User: The target is the DinB family protein from Croceimicrobium, and the binder is a 78-residue minibinder.
Target sequence: MNRAEILDKLSAQHQDLMAYLSKLDDDQIHQQKEGKWSALQNMDHLLKSIQVVNPAVRKPGFLLRQAFGRPNREARSYEGLVQRYQERLQGAEAKAPKQYEAADSRQLNRQDVLKEYDQEVQRLLQYLGKVKEAKLDRTLLPHPLLGKLLMRELFYFMHYHTIHHWEAIKKSVA
Starting design, the first template: MEEEEEKKEIIEELKEIADSFFEKLEKYGSSGVPKKFRKMMEETIETLEKNMKKMKDEYAKEIAFLIIRYLKFFLAMI

Backbone model:
């Protein structure tokens, strides 16, 4: 996918997700099955992730290459990246520690989390609207499961990561 | 040695330290990290922060800050 296609997919996904979340009442958004995150805990995780991504992708390409190195390969396809992530998650799920990753759901403020998440996605979309296509293939950012990703792959990941957690949200409220 | 060469050496050392952790985290995955490795990562982050505060070159400091932010984020996920 090119920059414009990625931007369109992320924008449409975000609008649909925010509409979905707006329909959840307070009991639904905090509902937890044993050993699983609530909808709001899933959203806090997505928020924490994009809060690291936004300032990083905006750094000059030469700075990113000095910090994280230079690409020596082409970007995976969207489907190839998704398959890799699913394989890594399946291994991680088998070993997952449950206790370190999230604040208690009722300690999270729904309006703050969702407002901040919306702001971070709008920042990401604004940057994606102006970033040069070449930068997407000439810079790397680290990922804890996938290793160093090309910036193009990071945006593919951002899209699928939202799908993955949105499915978890649907299960949490079911 | 000249400030420019010292700056380049510091930046290379930061990258090598960070890459060592990024590679091991990728190998362990988010759920398989040994307690000893986590403690070593915490101690290394503290050392990097102290060294960053002593840096006079703003460009090297910006790279250090970016690397430290990613290490902290990954530590919070494991």
């Amino acid at each position: 996918m090119n920059r414009a296609e990625i931007l369109d997919k992320l924008s449409a996904q975000h609008q649909d997700l925010m509409a979905y979340l707006s329909k959840l009442d307070d009991d639904q958004i905090h509902q937890q099955k044993e050993g699983k995150w609530s909808a709001l805990q899933n959203m806090d995780h997505l928020l924490k992730s994009i809060q690291v991504v936004n300032p990083a992708v905006r750094k000059p390409g030469f700075l990113l290459r000095q910090a994280f190195g230079r690409p020596n390969r082409e970007a995976r396809s969207y489907e190839g990246l998704v398959q890799r992530y699913q394989e890594r998650l399946q291994g991680a799920e088998a070993k997952a520690p449950k206790q370190y990753e999230a604040a208690d759901s009722r300690q999270l403020n729904r309006q703050d989390v969702l407002k901040e998440y919306d702001q971070e996605v709008q920042r990401l979309l604004q940057y994606l609207g102006k970033v040069k296509e070449a930068k997407l293939d000439r810079t790397l950012l680290p990922h804890p499961l996938l290793g160093k990703l090309l910036m193009r792959e990071l945006f593919y990941f951002m899209h699928y990561h939202t799908i993955h957690h949105w499915e978890a949200i649907k299960k949490s409220v079911a | 040695m000249e400030e420019e060469e010292e700056k380049k050496e510091i930046i290379e050392e930061l990258k090598e330290i960070a890459d060592s952790f990024f590679e091991k985290l990728e190998k362990y995955g988010s759920s398989g990290v040994p307690k000893k490795f986590r403690k070593m990562m915490e101690e290394t982050i503290e050392t990097l922060e102290k060294n960053m505060k002593k840096m006079k070159d703003e460009y090297a400091k910006e790279i250090a800050f970016l690397i430290i932010r990613y290490l902290k984020f990954f530590l919070a996920m494991i």
Nothing here was made or tested in a lab; structures and binding effects alike are computed predictions.
First design: K15Q + S31A + Y59F. K15 and S31 sit on the binder's helix 1, Y59 on its helix 3. In which direction do the mutations push binding?

Advisor: Nowhere, by prediction; it stays put, and the template is unchanged. K15 lies against the target's A67 with its positive charge near K148, also positive. Q15 removes that clash and hydrogen-bonds to the backbone of Q66. S31 gives up its hydrogen bonds to the backbone of A92 and A96, and A31 only grazes A96. F59 still covers F62, L63 and Q66 but lacks tyrosine's hydrogen bond to Q66. Perhaps the small gains and losses cancel.

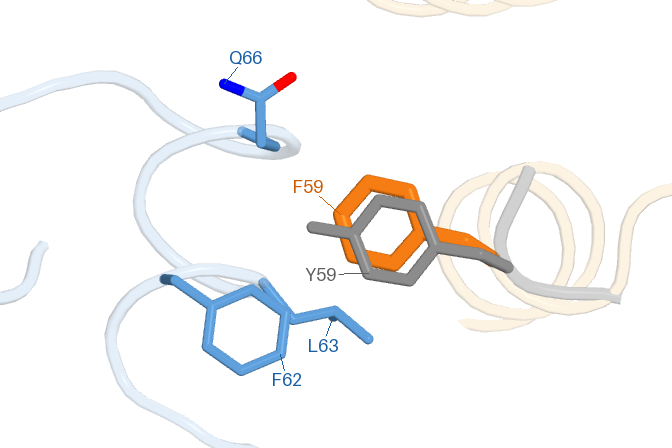
Y59F beside the target's F62, L63 and Q66, with the old side chain in gray, the new one in orange and the target's residues in blue. These views use one predicted model apiece and draw its polar contacts as dashes; only those that persist from model to model count as bonds in the text.

User: Next, Y70E + M77R, both on helix 3. True or false: compared with the template, this changes predicted binding very little.

Advisor: False; predicted binding deteriorates, and by a lot. The template stays. Y70 nestles among the target's V52, A56, F68 and P142, while M77 rests on P144. The model gives no reliable placement for the mutated design, so its new contacts can't be read. A likely reason is that both mutations put charge where the target offers mostly greasy surface, but the pair can't be separated.

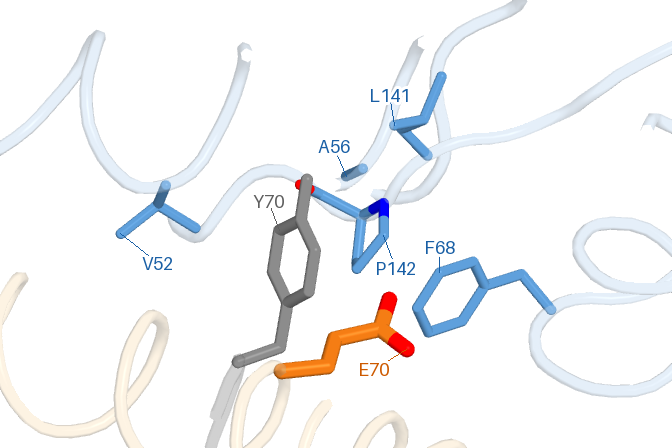
Y70E laid onto the earlier design's pose, near the target's V52, A56, F68, L141 and P142.

User: E26S + Y59E + A76H, with E26 on helix 1 and the others on helix 3. Would this leave the binder binding the target any differently from the template?

Advisor: Yes, more weakly, the predictions say, so the template holds. E26 forms a salt bridge with the target's R84 and leans on G147. S26 loses both and keeps only the hydrogen bond from its own backbone to R88. E59 still covers F62 and L63 and hydrogen-bonds to Q66, but no longer lies against Q66. H76 trades a faint touch on Y100 for one on K48. Elsewhere, M77 gains H45, K15 leaves A67, and E62 drops its salt bridge with K59. Losing two charge pairs plausibly hurts, though no single mutation can be blamed.

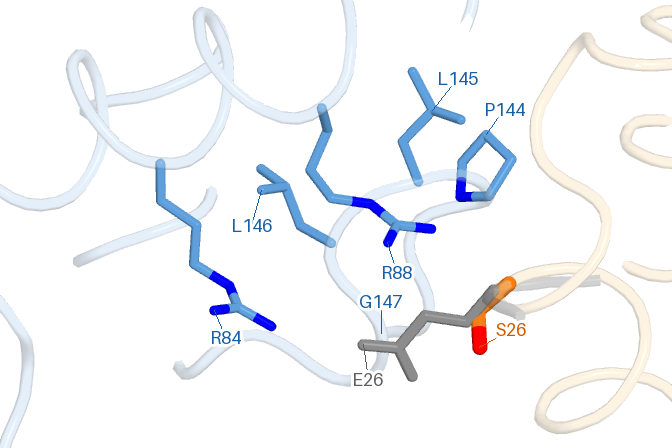
E26S near the target's R84, R88, P144, L145, L146 and G147.

User: I11V + L66M + A76Q. I11 is on helix 1, the other two on helix 3. Is this design likely to gain or lose affinity?

Advisor: Likely to lose affinity, with a large predicted drop; the template stays. L66 fills a spot against the target's A56 and F68. M66 leaves both and lies on K59, L63 and L64 instead. V11 keeps the same faint touch on Q66 that I11 had, and Q76 loses A76's slight contact with Y100. F73 picks up K48. The shift at 66 is the clearest change, and leucine may simply fit that spot better, but the contacts don't fully explain so large a fall.

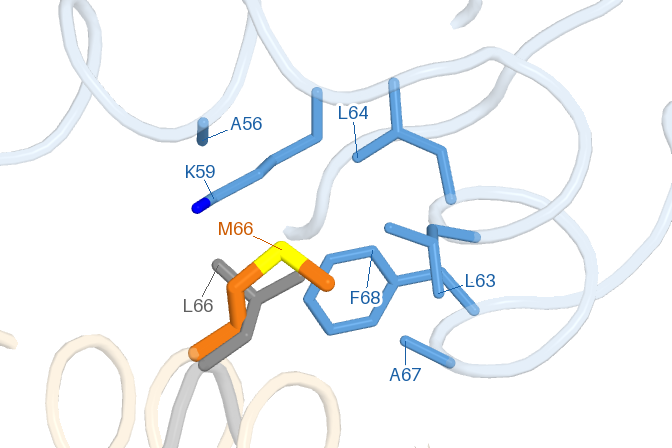
L66M near the target's A56, K59, L63, L64, A67 and F68.

User: F22I + F73M, one on helix 1 and one on helix 3. Is this design worth pursuing for binding?

Advisor: No, it is predicted to bind worse, and the template is kept. F22 sits against the target's F68 and P142. I22 keeps P142 and adds G147 and K148, but loses F68. M73 holds on to V52 and gives up S49. K15 also comes away from A67. Both mutations remove an aromatic ring, and the broad, flat face of phenylalanine may suit this surface better than a narrower aliphatic chain.

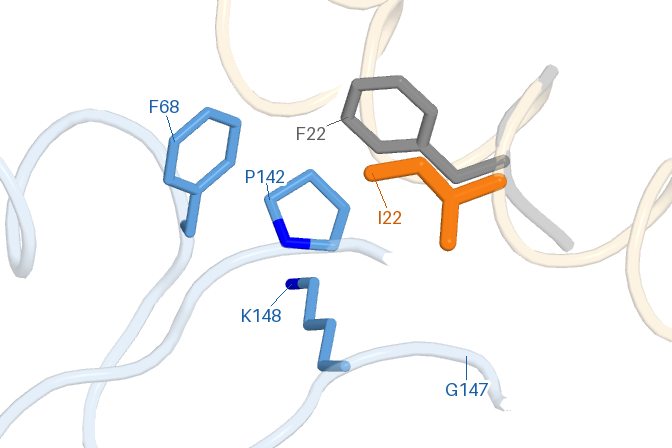
F22I near the target's F68, P142, G147 and K148.

User: G29L + Y59F. G29 is near the end of helix 1, and Y59F returns, this time with a different partner. In which direction does the pair push binding?

Advisor: Upward, by prediction, so L29 and F59 both enter the template. G29 has no side chain and only grazes the target's R88 and L145; L29 settles against P144 and L145. F59 again keeps F62, L63 and Q66 without the hydrogen bond to Q66. There are costs: E26 loses its salt bridge with R84 and its contact with G147, and E62 loses its salt bridge with K59. The added greasy contact at 29 may outweigh them, though the pair was never split.

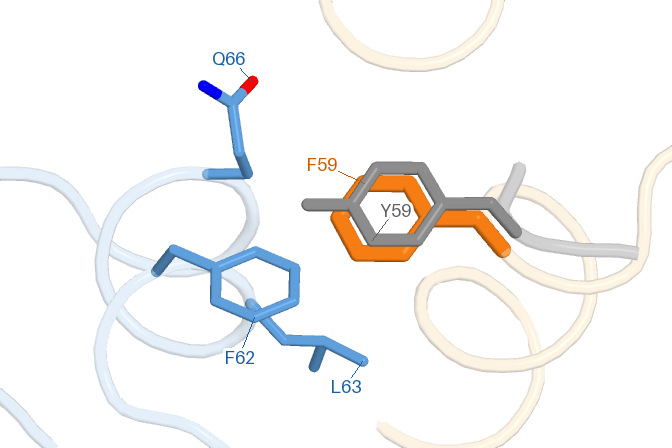
Y59F, in the design that also carries G29L, beside the target's F62, L63 and Q66.

User: K15R + L25T + M77Q, the first two on helix 1 and the last on helix 3. True or false: this changes predicted binding very little.

Advisor: False; predicted binding improves, and R15, T25 and Q77 join the template. K15 was only a positive charge near the target's K148. R15 is still positive, but it lies on A67 and hydrogen-bonds to the backbone of Q66. T25 keeps just a trace of L25's contact with P144, while Q77 covers P144 as M77 did. F73 gains P144 too. Arginine's combination of reach and hydrogen bonding may help, but the gain belongs to the trio.

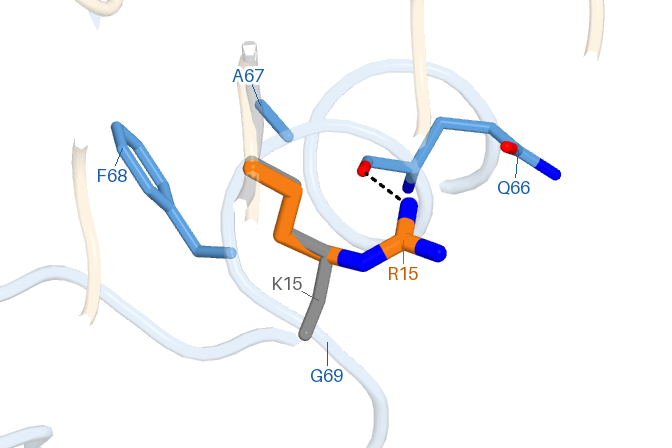
K15R near the target's Q66, A67, F68 and G69.

User: R15H + S31W + R38N. The first two are on helix 1, and R38 is on helix 2. Would this leave the binder binding any differently from the template?

Advisor: Yes, much more weakly, according to the predictions; the template stays. Yet H15 keeps both of R15's contacts, the hydrogen bond to the backbone of Q66 and the packing against A67. W31 turns a faint touch on the target's K95 into a fuller one, and position 38 has no steady contact before or after. The contacts don't explain the fall. Tryptophan's bulk could be awkward at 31, but that is only a guess.

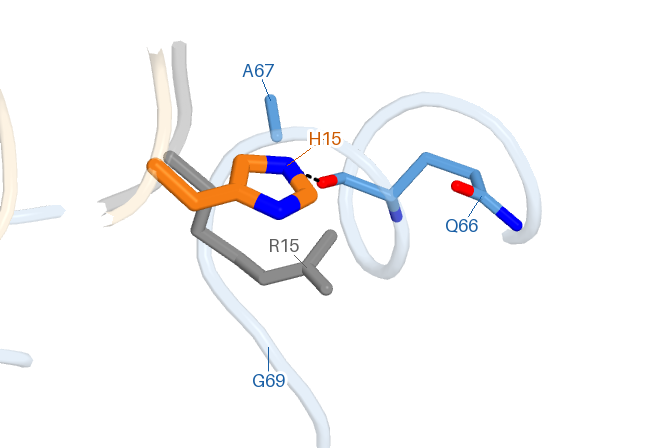
R15H near the target's Q66, A67 and G69.

User: E26I + R69F + Y70I, with the last two neighbors on helix 3. Is this design likely to gain or lose affinity?

Advisor: Likely to lose affinity, by a large predicted margin, so the template is kept. E26 now pairs with the target's R88; I26 loses that salt bridge and only brushes P144 and G147. R69 gives up its hydrogen bond to the backbone of Q51, and F69 spreads over V52, A56, F68, L141 and P142. I70 keeps F68 and P142 but not V52 or A56. The whole pose shifts: F22 leaves F68 for G147, I63 leaves A67, L66 leaves A56, and I11 and R15 gain Q66. F69 may be crowding into the patch that Y70 filled.

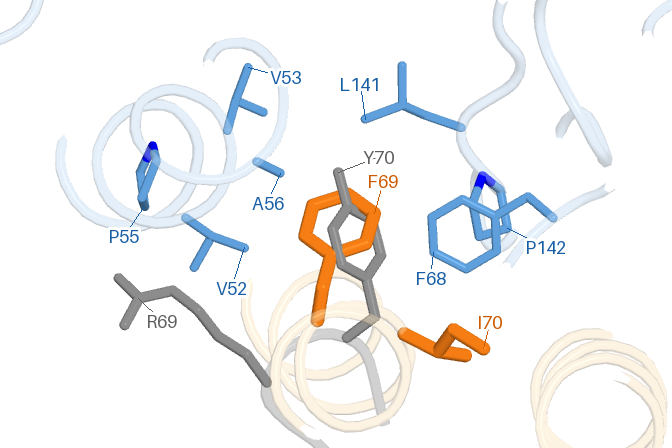
R69F and Y70I near the target's V52, V53, P55, A56, F68, L141 and P142.

User: F74V + Q77E + I78M, all at the binder's tail end. Is this design worth pursuing for binding?

Advisor: No, it is predicted to bind worse, and the template stays. F74 spans the target's P142, H143 and P144; V74 reaches only P144. E77 still rests on P144, and position 78 has no steady contact either way. E26 gains R88 and I67 gains A67, without rescuing the design. Valine is smaller than phenylalanine, so lost coverage at 74 is a reasonable suspect.

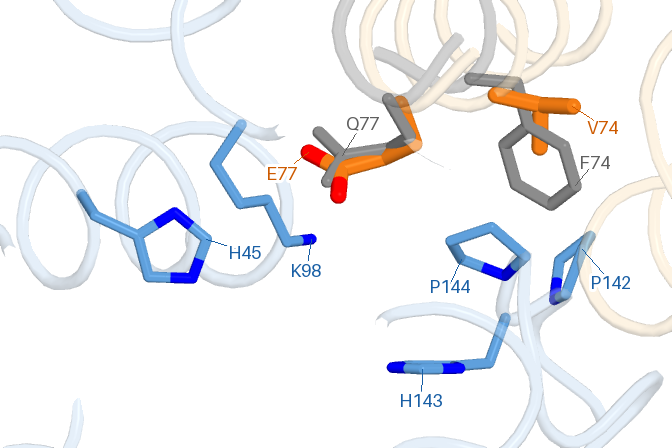
Q77E and F74V near the target's H45, K98, P142, H143 and P144.

User: F22Y + S30G + E62A. F22 and S30 are on helix 1, E62 on helix 3. In which direction do these push binding?

Advisor: Downward, by prediction, and none is adopted. Y22 keeps the target's F68 and P142 and even adds K148. G30 retains only a trace of contact with G91, where S30 also grazed R88 and K95. A62 loses E62's salt bridge with K59 and merely skims L63. E26 gains packing and a backbone hydrogen bond to R88. The missing negative charge opposite K59 may be what costs most, but the trio leaves that open.

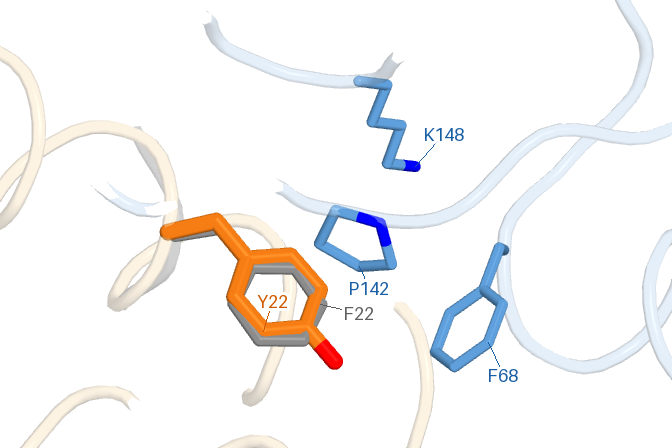
F22Y near the target's F68, P142 and K148.

User: S31A + Y70P + F74I, the last two on helix 3. True or false: this changes predicted binding very little.

Advisor: False; predicted binding deteriorates badly, and the template stands. P70 keeps only the target's P142, losing V52, A56 and F68. I74 keeps P144 but loses P142 and H143. A31 grazes K95 just as S31 did. L66 gains K59 and L63, E26 gains R88, and Q77 loses P144. Proline tends to disrupt a helix, a likely problem in the middle of this interface.

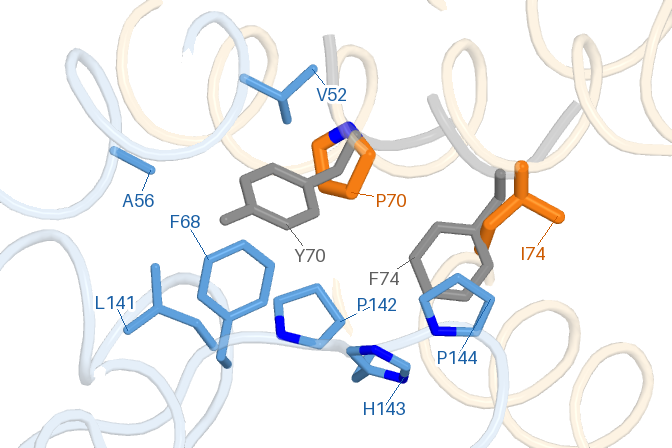
Y70P and F74I near the target's V52, A56, F68, L141, P142, H143 and P144.

User: R15K + F22G, both on helix 1. R15K restores the starting residue. Would this leave the binder binding any differently from the template?

Advisor: Yes, far more weakly, the predictions suggest; R15 and F22 stay. R15 holds the backbone of Q66 and covers A67, while F22 covers the target's F68 and P142. The mutated design has no dependable pose, so its contacts are unknown. Glycine has no side chain to replace the lost ring, which probably matters, though the two mutations were not tried apart.

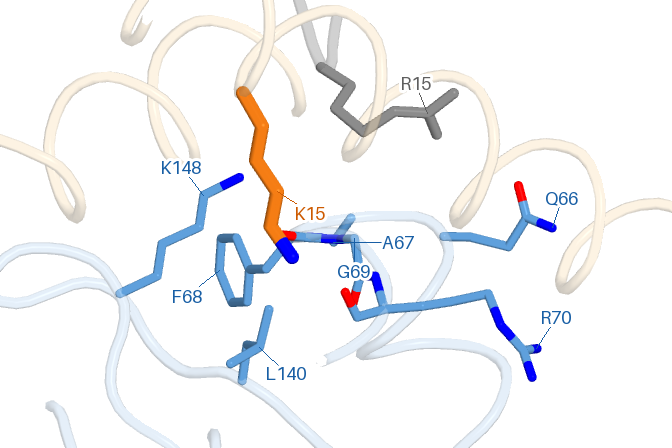
R15K laid onto the earlier design's pose, near the target's Q66, A67, F68, G69, R70, L140 and K148.

User: R15S + I67V + R69Q, with positions 67 and 69 on helix 3. Is this design likely to gain or lose affinity?

Advisor: Likely to lose affinity, again by a large predicted margin; the template stays. S15 hydrogen-bonds to the backbone of Q66 and A67 but no longer covers A67. V67 loses I67's faint touch on A67 and F68. Q69 has no steady contact, so R69's hydrogen bond to the backbone of the target's Q51 is gone. E26 gains R88. Glutamine is shorter than arginine and uncharged, which may leave it unable to do the same job.

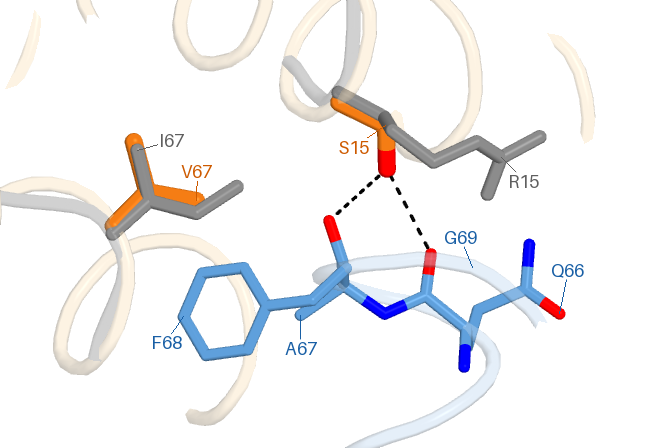
R15S and I67V near the target's Q66, A67, F68 and G69.

User: Last, R15Q + R69F. Is this design worth pursuing for binding?

Advisor: No, it is predicted to bind far worse, so the template remains. Q15 keeps the hydrogen bond to the backbone of Q66 but loses A67. F69 swaps R69's bond to the backbone of Q51 for broad contact with the target's V52, V53, A56, F68, L141 and P142. The pose shifts: D19 loses its salt bridge with K148, E26 loses R88, and I63 loses L63. F22 gains K148, E62 lies on K59, and F65 reaches P55. The new greasy contact may come at the expense of the charge pairs.

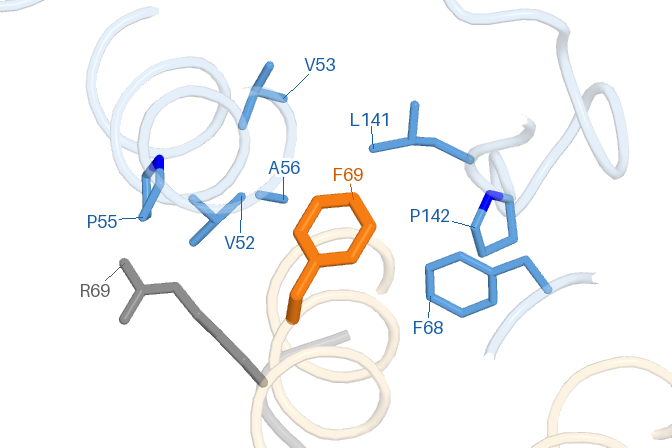
R69F near the target's V52, V53, P55, A56, F68, L141 and P142.

User: Which design finishes best?

Advisor: The template with K15R + L25T + G29L + Y59F + M77Q, predicted to bind far better than the start.
Final design: MEEEEEKKEIIEELREIADSFFEKTEKYLSSGVPKKFRKMMEETIETLEKNMKKMKDEFAKEIAFLIIRYLKFFLAQI

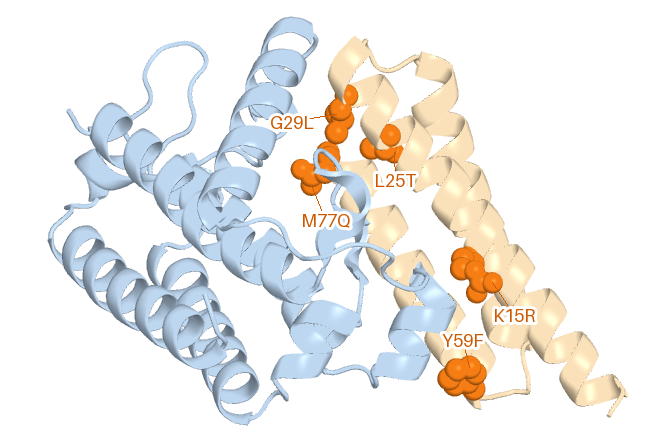
The whole final complex, with the target in pale blue, the binder in pale orange and the side chains that differ from the start as orange spheres.

User: So what does this target want from a binder?

Advisor: The predictions favor a greasy, largely aromatic core with charged residues around it. Y70 belongs among V52, A56, F68 and P142: glutamate, isoleucine and proline there all came with large losses. F22, against F68 and P142, also looks worth keeping, since isoleucine, tyrosine and glycine each appeared in weaker designs. F74 should stay large enough to span P142 to P144, and L66 and F73 are best left alone, though each was tested only once and in company.

At 59, phenylalanine serves well over F62, L63 and Q66; the hydrogen bond from tyrosine seems dispensable. At 29, leucine against P144 and L145 looks favorable. At 77, glutamine is tolerated, while the designs with a charge there did worse.

Around the core, keep R69 on the backbone of Q51, because every design that replaced it fell far. R15 is the best choice seen beside Q66 and A67. Keep acids at 19, 26 and 62 to face K148, R88 and K59. Avoid charge in the core, proline in helix 3, and extra greasy bulk at 69, even when it adds contacts. Most mutations came in groups, so these are leanings to test one at a time.